How does a small helical protein hold on to a surface where oily side chains lie right beside charged ones? That is the problem posed by this site on YhbY, a ribosome assembly RNA-binding protein from Fluviispira, where leucines, a proline and a phenylalanine sit among glutamates and lysines. All structures and binding effects described here are computational predictions, not measurements.

The target sequence: MARDIKQHKFSEILSSEQKAKLKGKAHHLKSTVQVGSQGFSETVVKEILLALEKHELIKVQLPGNSDAEAKNSQKDEIAQLLPKHTHVIGRIGRSLILYFEKEPSEAKITLKSL

The starting binder: PSELKRLVMEHRRRAKEKGKYDEESRKLVNMLFYRAEYVDERRRRNGGRESKAEREAIRLVRSILRELQ

The two are predicted to dock like this:
């Protein structure tokens, strides 16, 4: 049972300004996780979760040559795989940008410092 | 309480009892706990109905947890 004395209030929705700033930071990142033709396999999901915990802001490179319908399906699919407090920031090319919000005391990237 | 959340919490209890708990495994289990909370919240917002996506998530998490034992 997770009971804290005082909990940080996590964001439910990030502002457009916050997303733009995070997307700017992500632009300089290398792709952290590459999703192959097998899609969101168990191995890929583990890799995404560990990358989010470690780096907080990551790029997930989706398979290339996807049409709009496939891209929407991939976005919906990955949204079902994400942990709580993880935000879909946007897209840069074939990469989907994800941000895992930690408590400020543990965070490397805080929303306040943007 | 979701089945997913109970599975993660039970795994954590068993791993602690066996003393088999490296740092990477602990971090992964913690992330799976946050995923379970997300699924719980979506389920409550959808009137408590289990979705096809929720069933797939449970299957996947069970497989991941089994490998960690």
């Amino acid at each position: 049972m997770a009971r804290d004395i005082k909990q940080h209030k996590f964001s439910e929705i990030l502002s457009s300004e916050q997303k733009a700033k995070l997307k700017g930071k992500a632009h300089h990142l290398k792709s952290t996780v590459q999703v192959g033709s097998q899609g969101f396999s168990e191995t890929v999901v583990k890799e995404i979760l560990l990358a989010l915990e470690k780096h907080e802001l990551i790029k997930v490179q989706l398979p290339g040559n996807s049409d709009a319908e496939a891209k929407n399906s991939q976005k919906d699919e990955i949204a079902q795989l994400l942990p709580k407090h993880t935000h879909v920031i946007g897209r840069i090319g074939r990469s989907l940008i994800l941000y895992f919000e930690k408590e400020p005391s543990e965070a490397k990237i805080t929303l306040k410092s943007l | 309480p979701s089945e997913l959340k109970r599975l993660v919490m039970e795994h954590r209890r068993r791993a602690k009892e066996k003393g088999k708990y490296d740092e990477e495994s602990r971090k992964l289990v913690n992330m799976l706990f946050y995923r379970a909370e997300y699924v719980d919240e979506r389920r409550r917002r959808n009137g408590g109905r289990e979705s096809k996506a929720e069933r797939e998530a449970i299957r996947l998490v069970r497989s991941i947890l089994r490998e960690l034992q």

The binder meets the site with its second and third helices. On the second, L28 and M31 rest on the target helix carrying L49, while Y34 lies along the target loop around P83. On the third, L60 and I64 sit near target E42. Substitutions always refer to the binder, and each candidate is built from, and compared with, the best design so far.

What happens with R35M, in the second helix? Predicted binding is stronger, and the substitution is carried forward. The arginine hydrogen-bonds to the backbone of target Q80 and L81 and touches L81 and P83, whereas methionine simply rests against L81. An uncharged side chain probably suits this oily spot, since burying a charge means stripping away its water.

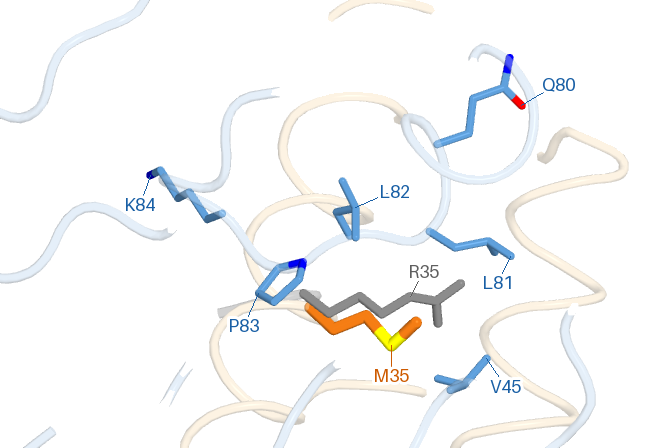
R35M near target Q80, L81 and P83, with the old side chain in gray, the new one in orange and target residues in blue. Each close-up shows one of several predicted models, with close polar atoms joined by dashes; the text goes by what most predictions agree on, which may be fewer bonds.

How does M31Y fare, one turn away? It underperforms badly in silico. Methionine nestles among target L49, L52, E53, P83 and F100, but with tyrosine the binder has no reliable modelled position. A rigid ring may not fit where a flexible chain does.

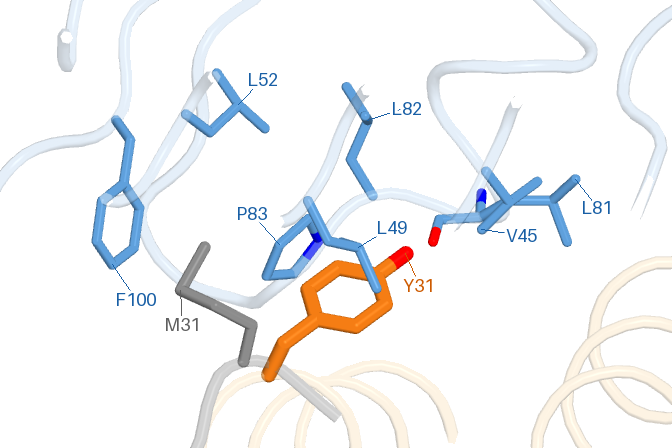
M31Y laid onto the earlier design's pose, near target L49, L52, P83 and F100.

What about E37V with L60R? Predicted affinity decreases sharply. Position 37 only grazes target K84 either way. In the third helix, L60 lies against target E42 and L81, while arginine keeps L81, reaches the backbone of target F40 and forms a salt bridge with target E77. Those polar contacts may not repay the cost of a charge beside a leucine, though neither substitution is tested alone.

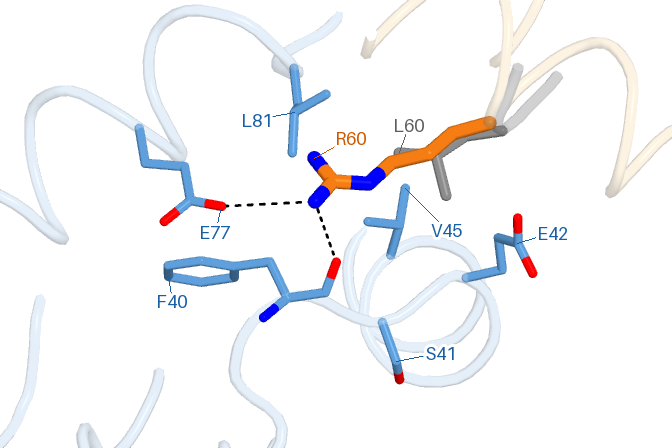
L60R with target F40, E42, E77 and L81.

And L28F on its own? Predicted binding is much weaker. Leucine touches target K46, L49 and L50; phenylalanine loses L49, and binder E24 comes away from target L50. Both side chains are hydrophobic, so shape or bulk is the likely difficulty.

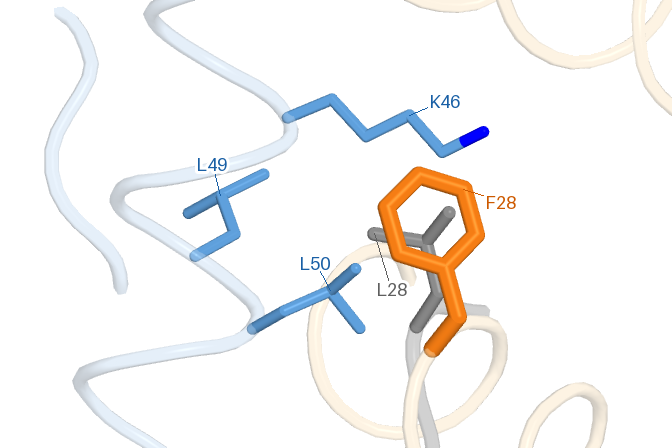
L28F against target K46, L49 and L50.

What if L28F comes with E41D and E67R? This candidate underperforms in silico, though less severely. F28 now keeps target L49, and D41 retains the glutamate's salt bridge with target K84. R67 pairs with target E42, replacing a glutamate that faces that like charge but pairs with target K46. Binder K27 loses its bridge to target E53. The added substitutions may soften the ring's cost, but their shares cannot be separated.

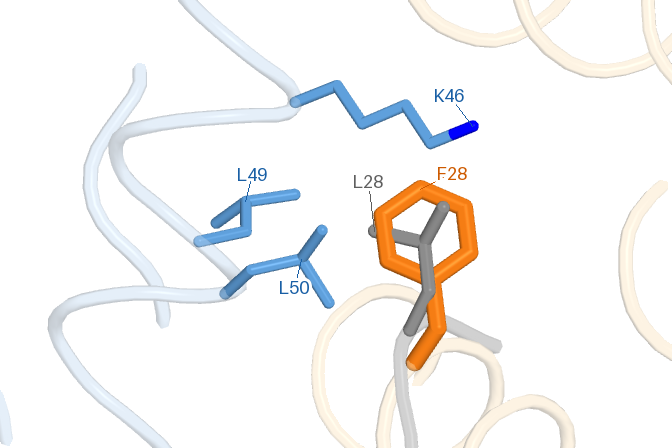
L28F beside target K46, L49 and L50.

What does E41Q do? Predicted affinity is essentially unchanged, so E41 stays. Its salt bridge with target K84 gives way to a glancing touch from glutamine. That ion pair apparently contributes little, as is common where water competes for both charges.

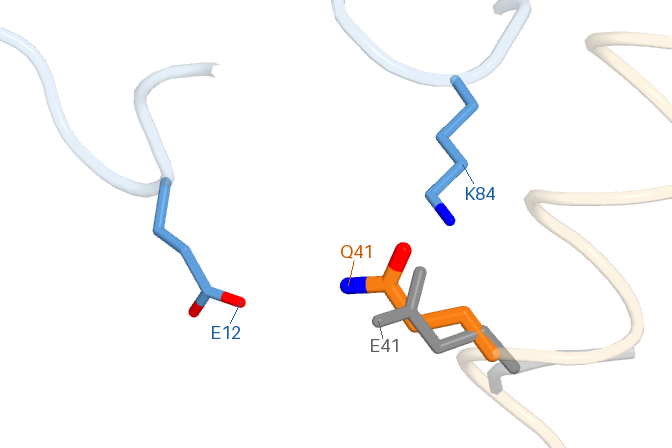
E41Q with target E12 and K84.

How do K27Y, S63Y and I64K fare together? Predicted binding is far weaker, and the model cannot place the binder with confidence. Beforehand, K27 pairs with target E53, S63 hydrogen-bonds to target E42, and I64 leans on target E42 and K46. Lost pairing, added bulk or a lysine facing a lysine could each be responsible.

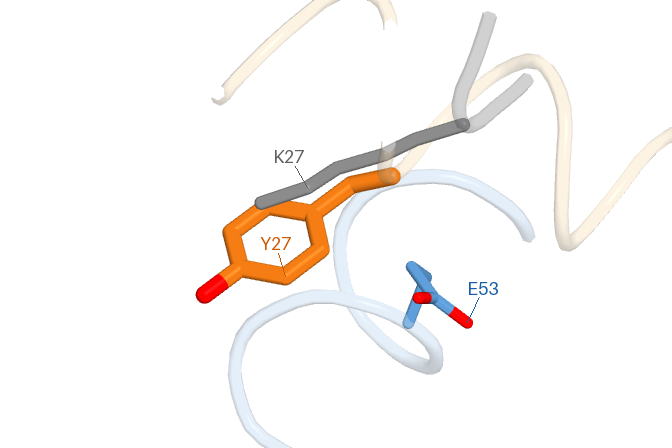
K27Y beside target E53.

What follows from M31I, Y34I and L60Y? Predicted affinity decreases steeply, again with no dependable binding arrangement. The substitutions alter M31 in its hydrophobic pocket, Y34 along target P83, K84, H85 and F100, and L60 beside target L81. Isoleucine branches close to the backbone and may fit poorly, but no single cause can be identified.

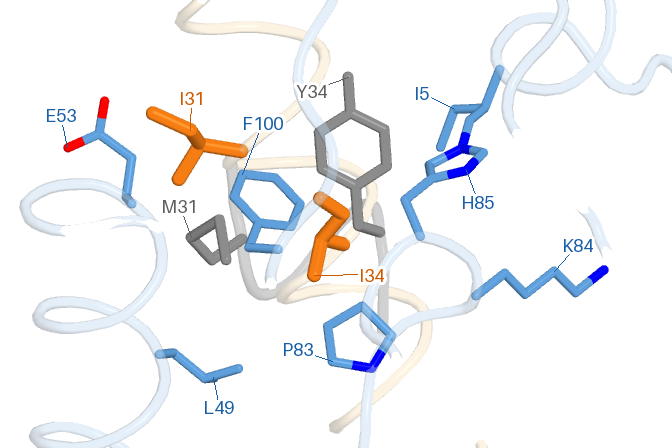
Y34I and M31I near target L49, P83, H85 and F100.

What about N30R with K52P? The pair outperforms in silico, and both are kept. N30, in the second helix, has no lasting target contact, whereas arginine forms salt bridges with target E53 and E106, despite nearby K102. Binder M35 also shifts from target L81 to L49 and P83. Position 52, in the third helix, makes no steady contact before or after. The new bridges are the plausible source of the gain, although proline could act through the binder's shape.

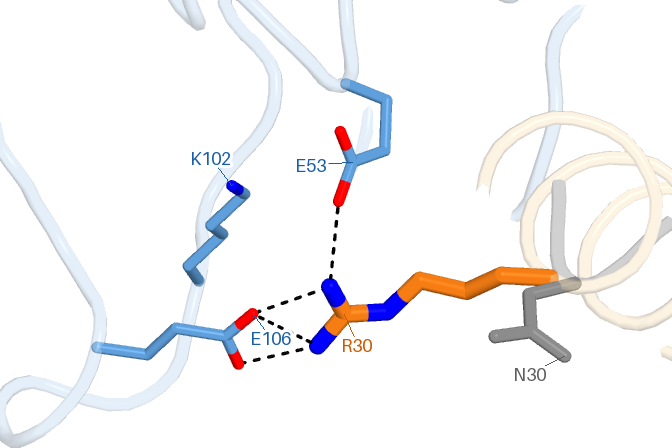
N30R with target E53, K102 and E106.

Where do K27R, Y34L and Y38R lead? Predicted affinity increases, making this the best design so far. R27 keeps the bridge to target E53 and extends along target L50 and K54. L34 preserves the tyrosine's contacts, including a backbone-to-backbone hydrogen bond with target K84. Where Y38 rests on K84, R38 also lies against target P83 and hydrogen-bonds to its backbone. Arginine's reach and hydrogen-bond donors may help, but the credit belongs to the set.

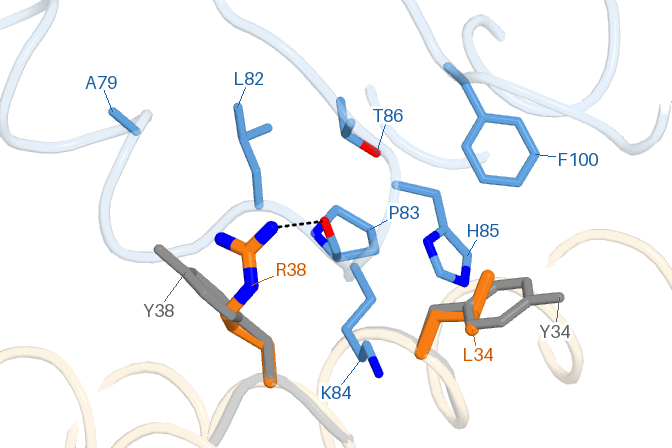
Y34L and Y38R along target P83, K84, H85 and F100.

How does the combination of L28F, L34R and R42K do? Predicted binding is much weaker. F28 adds a contact with target L49, but R34 loses the leucine's packing on target K84 and H85. K42 still hydrogen-bonds to target Q80, without the arginine's packing or backbone bond. L28F is already costly alone, so this says little about its companions.

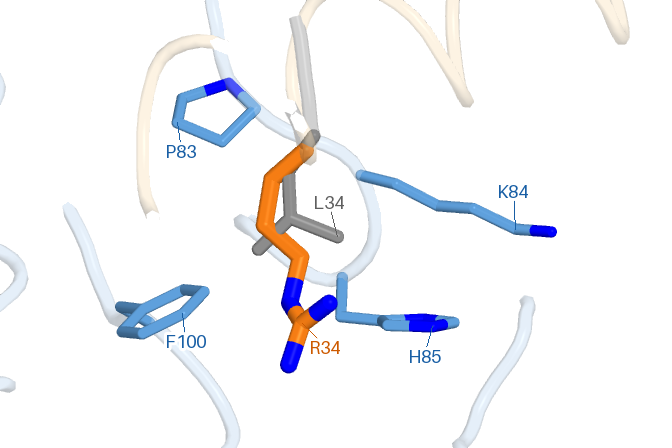
L34R among target P83, K84, H85 and F100.

What comes of R27A, E56K and S63A? The candidate performs about the same in silico and is not adopted. A27 still touches target E53 but loses the salt bridge, and A63 touches target E42 without serine's hydrogen bond. K56 stays against target L81, as the glutamate does, and adds a bridge to target E77. Either gains offset losses or these polar contacts matter little.

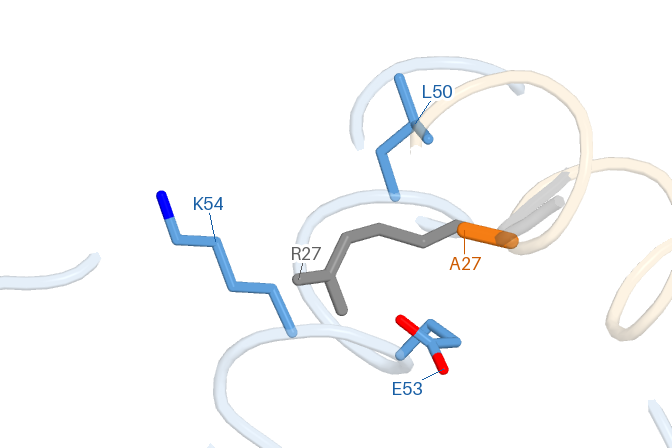
R27A with target L50, E53 and K54.

And R30K? Predicted affinity holds about level, and arginine stays. Lysine keeps the bridges to target E53 and E106 and also touches target F100. This suggests that either long, positive side chain can serve here.

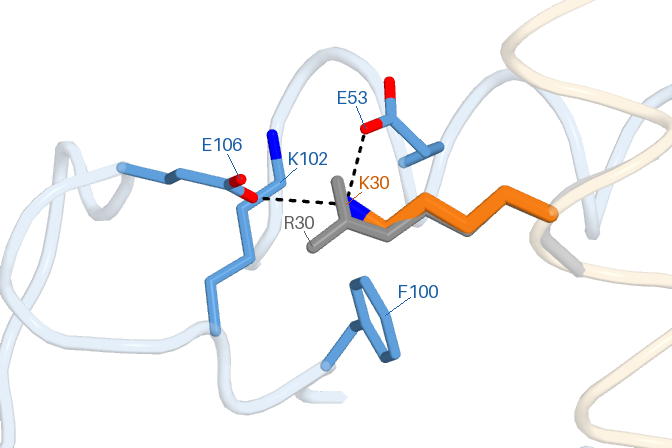
R30K with target E53, F100, K102 and E106.

What happens when M35V joins I64D? Predicted affinity decreases. Valine keeps the methionine's contacts with target L49 and P83 and adds L81. Aspartate trades the isoleucine's packing on target E42 and K46 for a bridge to K46, and binder E24 loses its own bridge to that lysine. The lost packing may matter, as may valine's poorer fit in a helix.

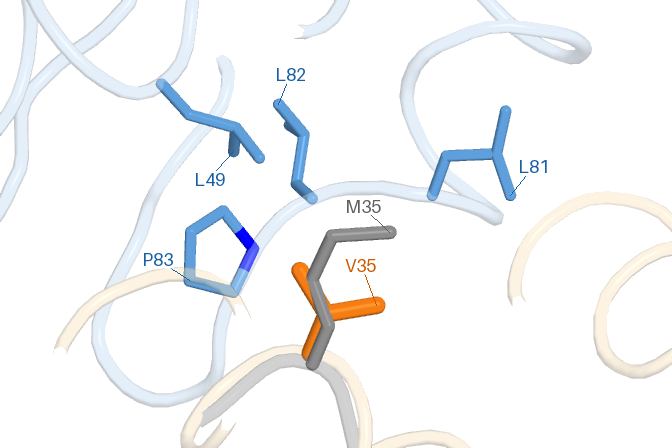
M35V near target L49, L81 and P83.

How about M35E with E37T? It underperforms by a wide margin in silico, and no trustworthy complex emerges. M35 lies against target L49 and P83, and E37 against target K84. A carboxylate in the methionine's oily surroundings is the likelier problem, consistent with R35M, although E37T is not tested separately.

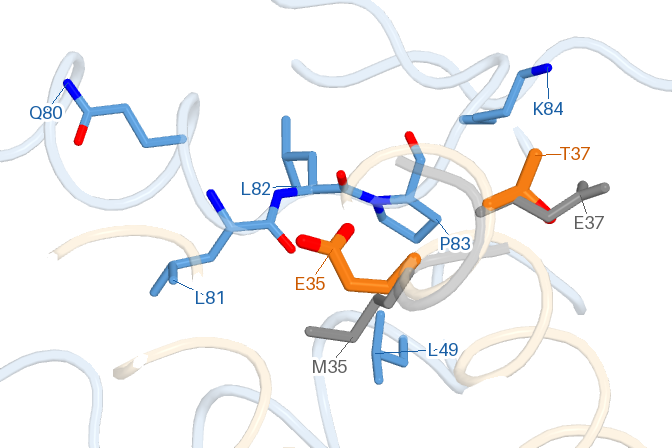
M35E and E37T laid onto the earlier design's pose, near target L49, P83 and K84.

What do R26Y and M35I bring? Predicted binding is weaker. R26, in the second helix, forms a salt bridge with target E53, which tyrosine merely brushes. Isoleucine touches target L49 and P83 just as methionine does. The lost bridge could explain the result, but so could a branched side chain at 35, a feature shared with the valine candidate.

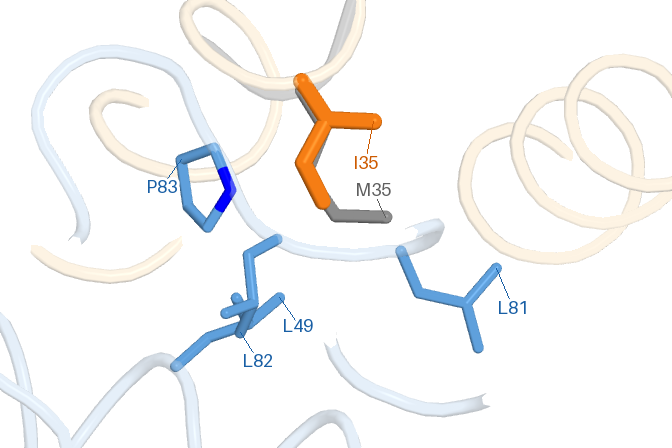
M35I beside target L49, L81 and P83.

What does R30F do? Predicted affinity decreases. The bridges to target E53 and E106 disappear, and the ring makes only faint contact with target F100. Since lysine is tolerated here, positive charge looks like the useful property.

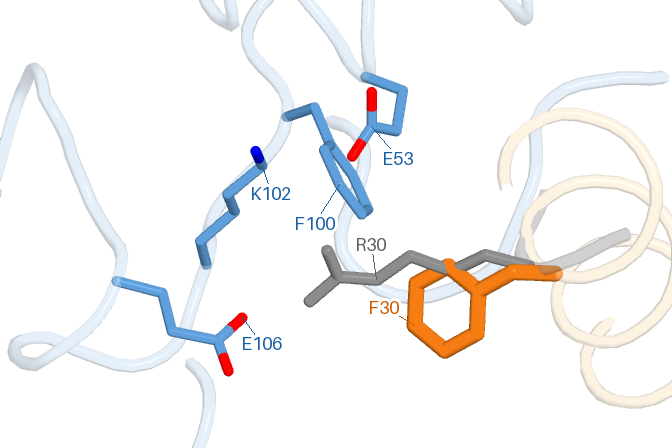
R30F with target E53, F100, K102 and E106.

How do M31D and R42S fare? Predicted binding is far weaker. Aspartate loses the methionine's contacts with target L52 and F100 and puts a negative charge beside target E53, whose bridge to binder R27 breaks. Serine gives up the arginine's hold on target Q80. A charge in the hydrophobic pocket is the leading suspect, though both substitutions remove contacts.

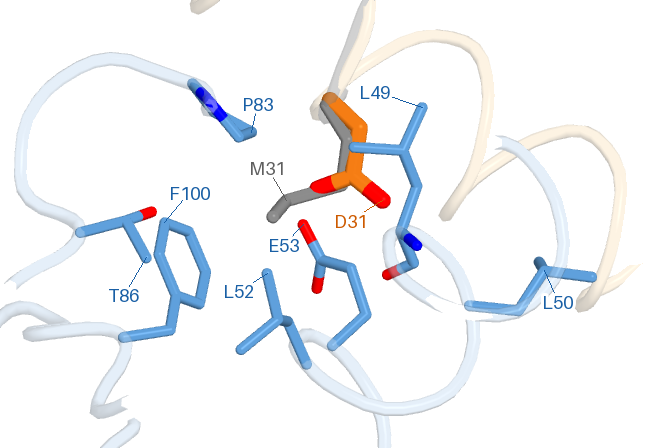
M31D among target L49, L52, E53 and F100.

What about R27K with R38N? The candidate underperforms in silico. Lysine keeps the bridge to target E53 but no longer reaches target L50 or K54. Asparagine bonds to the backbone of target L82 instead of P83 and loses the packing on P83 and K84. Binder R30 also loses its bridge to E53. Because the R27A candidate holds level, position 38 may matter more, but that is an inference.

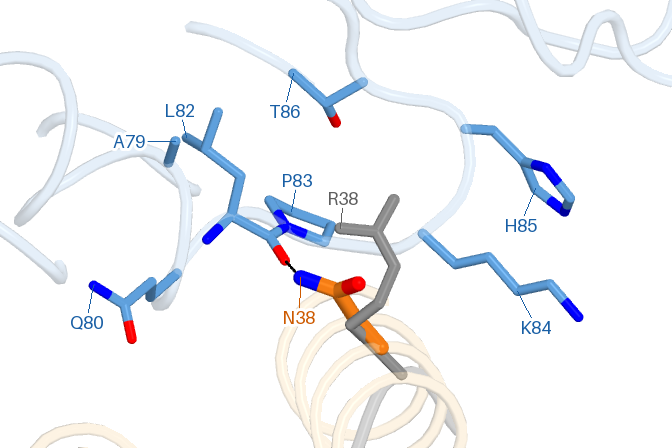
R38N near target L82, P83 and K84.

The best design overall carries R35M, N30R, K52P, K27R, Y34L and Y38R. It far outperforms the starting binder in silico, and its interface is modelled with confidence.

Its sequence: PSELKRLVMEHRRRAKEKGKYDEESRRLVRMLFLMAERVDERRRRNGGRESPAEREAIRLVRSILRELQ

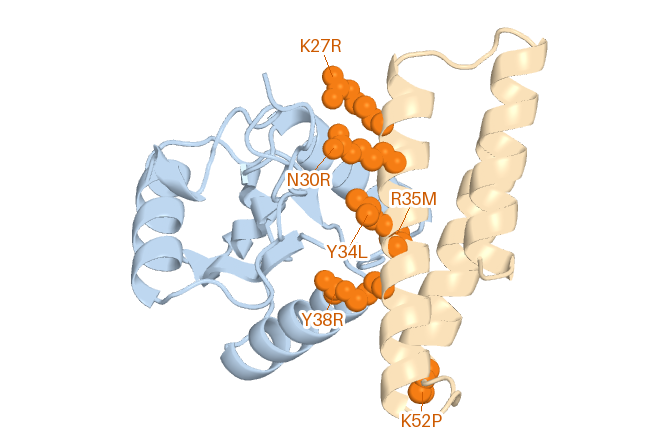
The final complex, with the target in pale blue, the binder in pale orange and the side chains that differ from the start as orange spheres.

So what does this target want from a binder? The predictions favor a hydrophobic center of flexible or moderately sized side chains: methionine at 31 among target L49, L52, P83 and F100, methionine at 35 against target L49 and P83, and leucine at 28 against target K46 and L50. Leucine at 34 fits along the target loop and keeps the backbone bond to K84. L60 and I64 complete the packing from the third helix, although the evidence for them comes only from combined substitutions.

Around that center, the predictions favor long, positive side chains. The clearest case is arginine or lysine at 30, facing target E53 and E106. Less certain are the arginines at 26 and 27 near target E53, and at 38 and 42 along the backbone of target P83 and Q80. The charge at 41 appears dispensable. The predictions argue against aromatic rings at 28, 30 and 31, against charge at 35 and, more tentatively, against charge at 31, 60 and 64. Here a new salt bridge does not appear to repay the loss of well-fitted hydrophobic packing.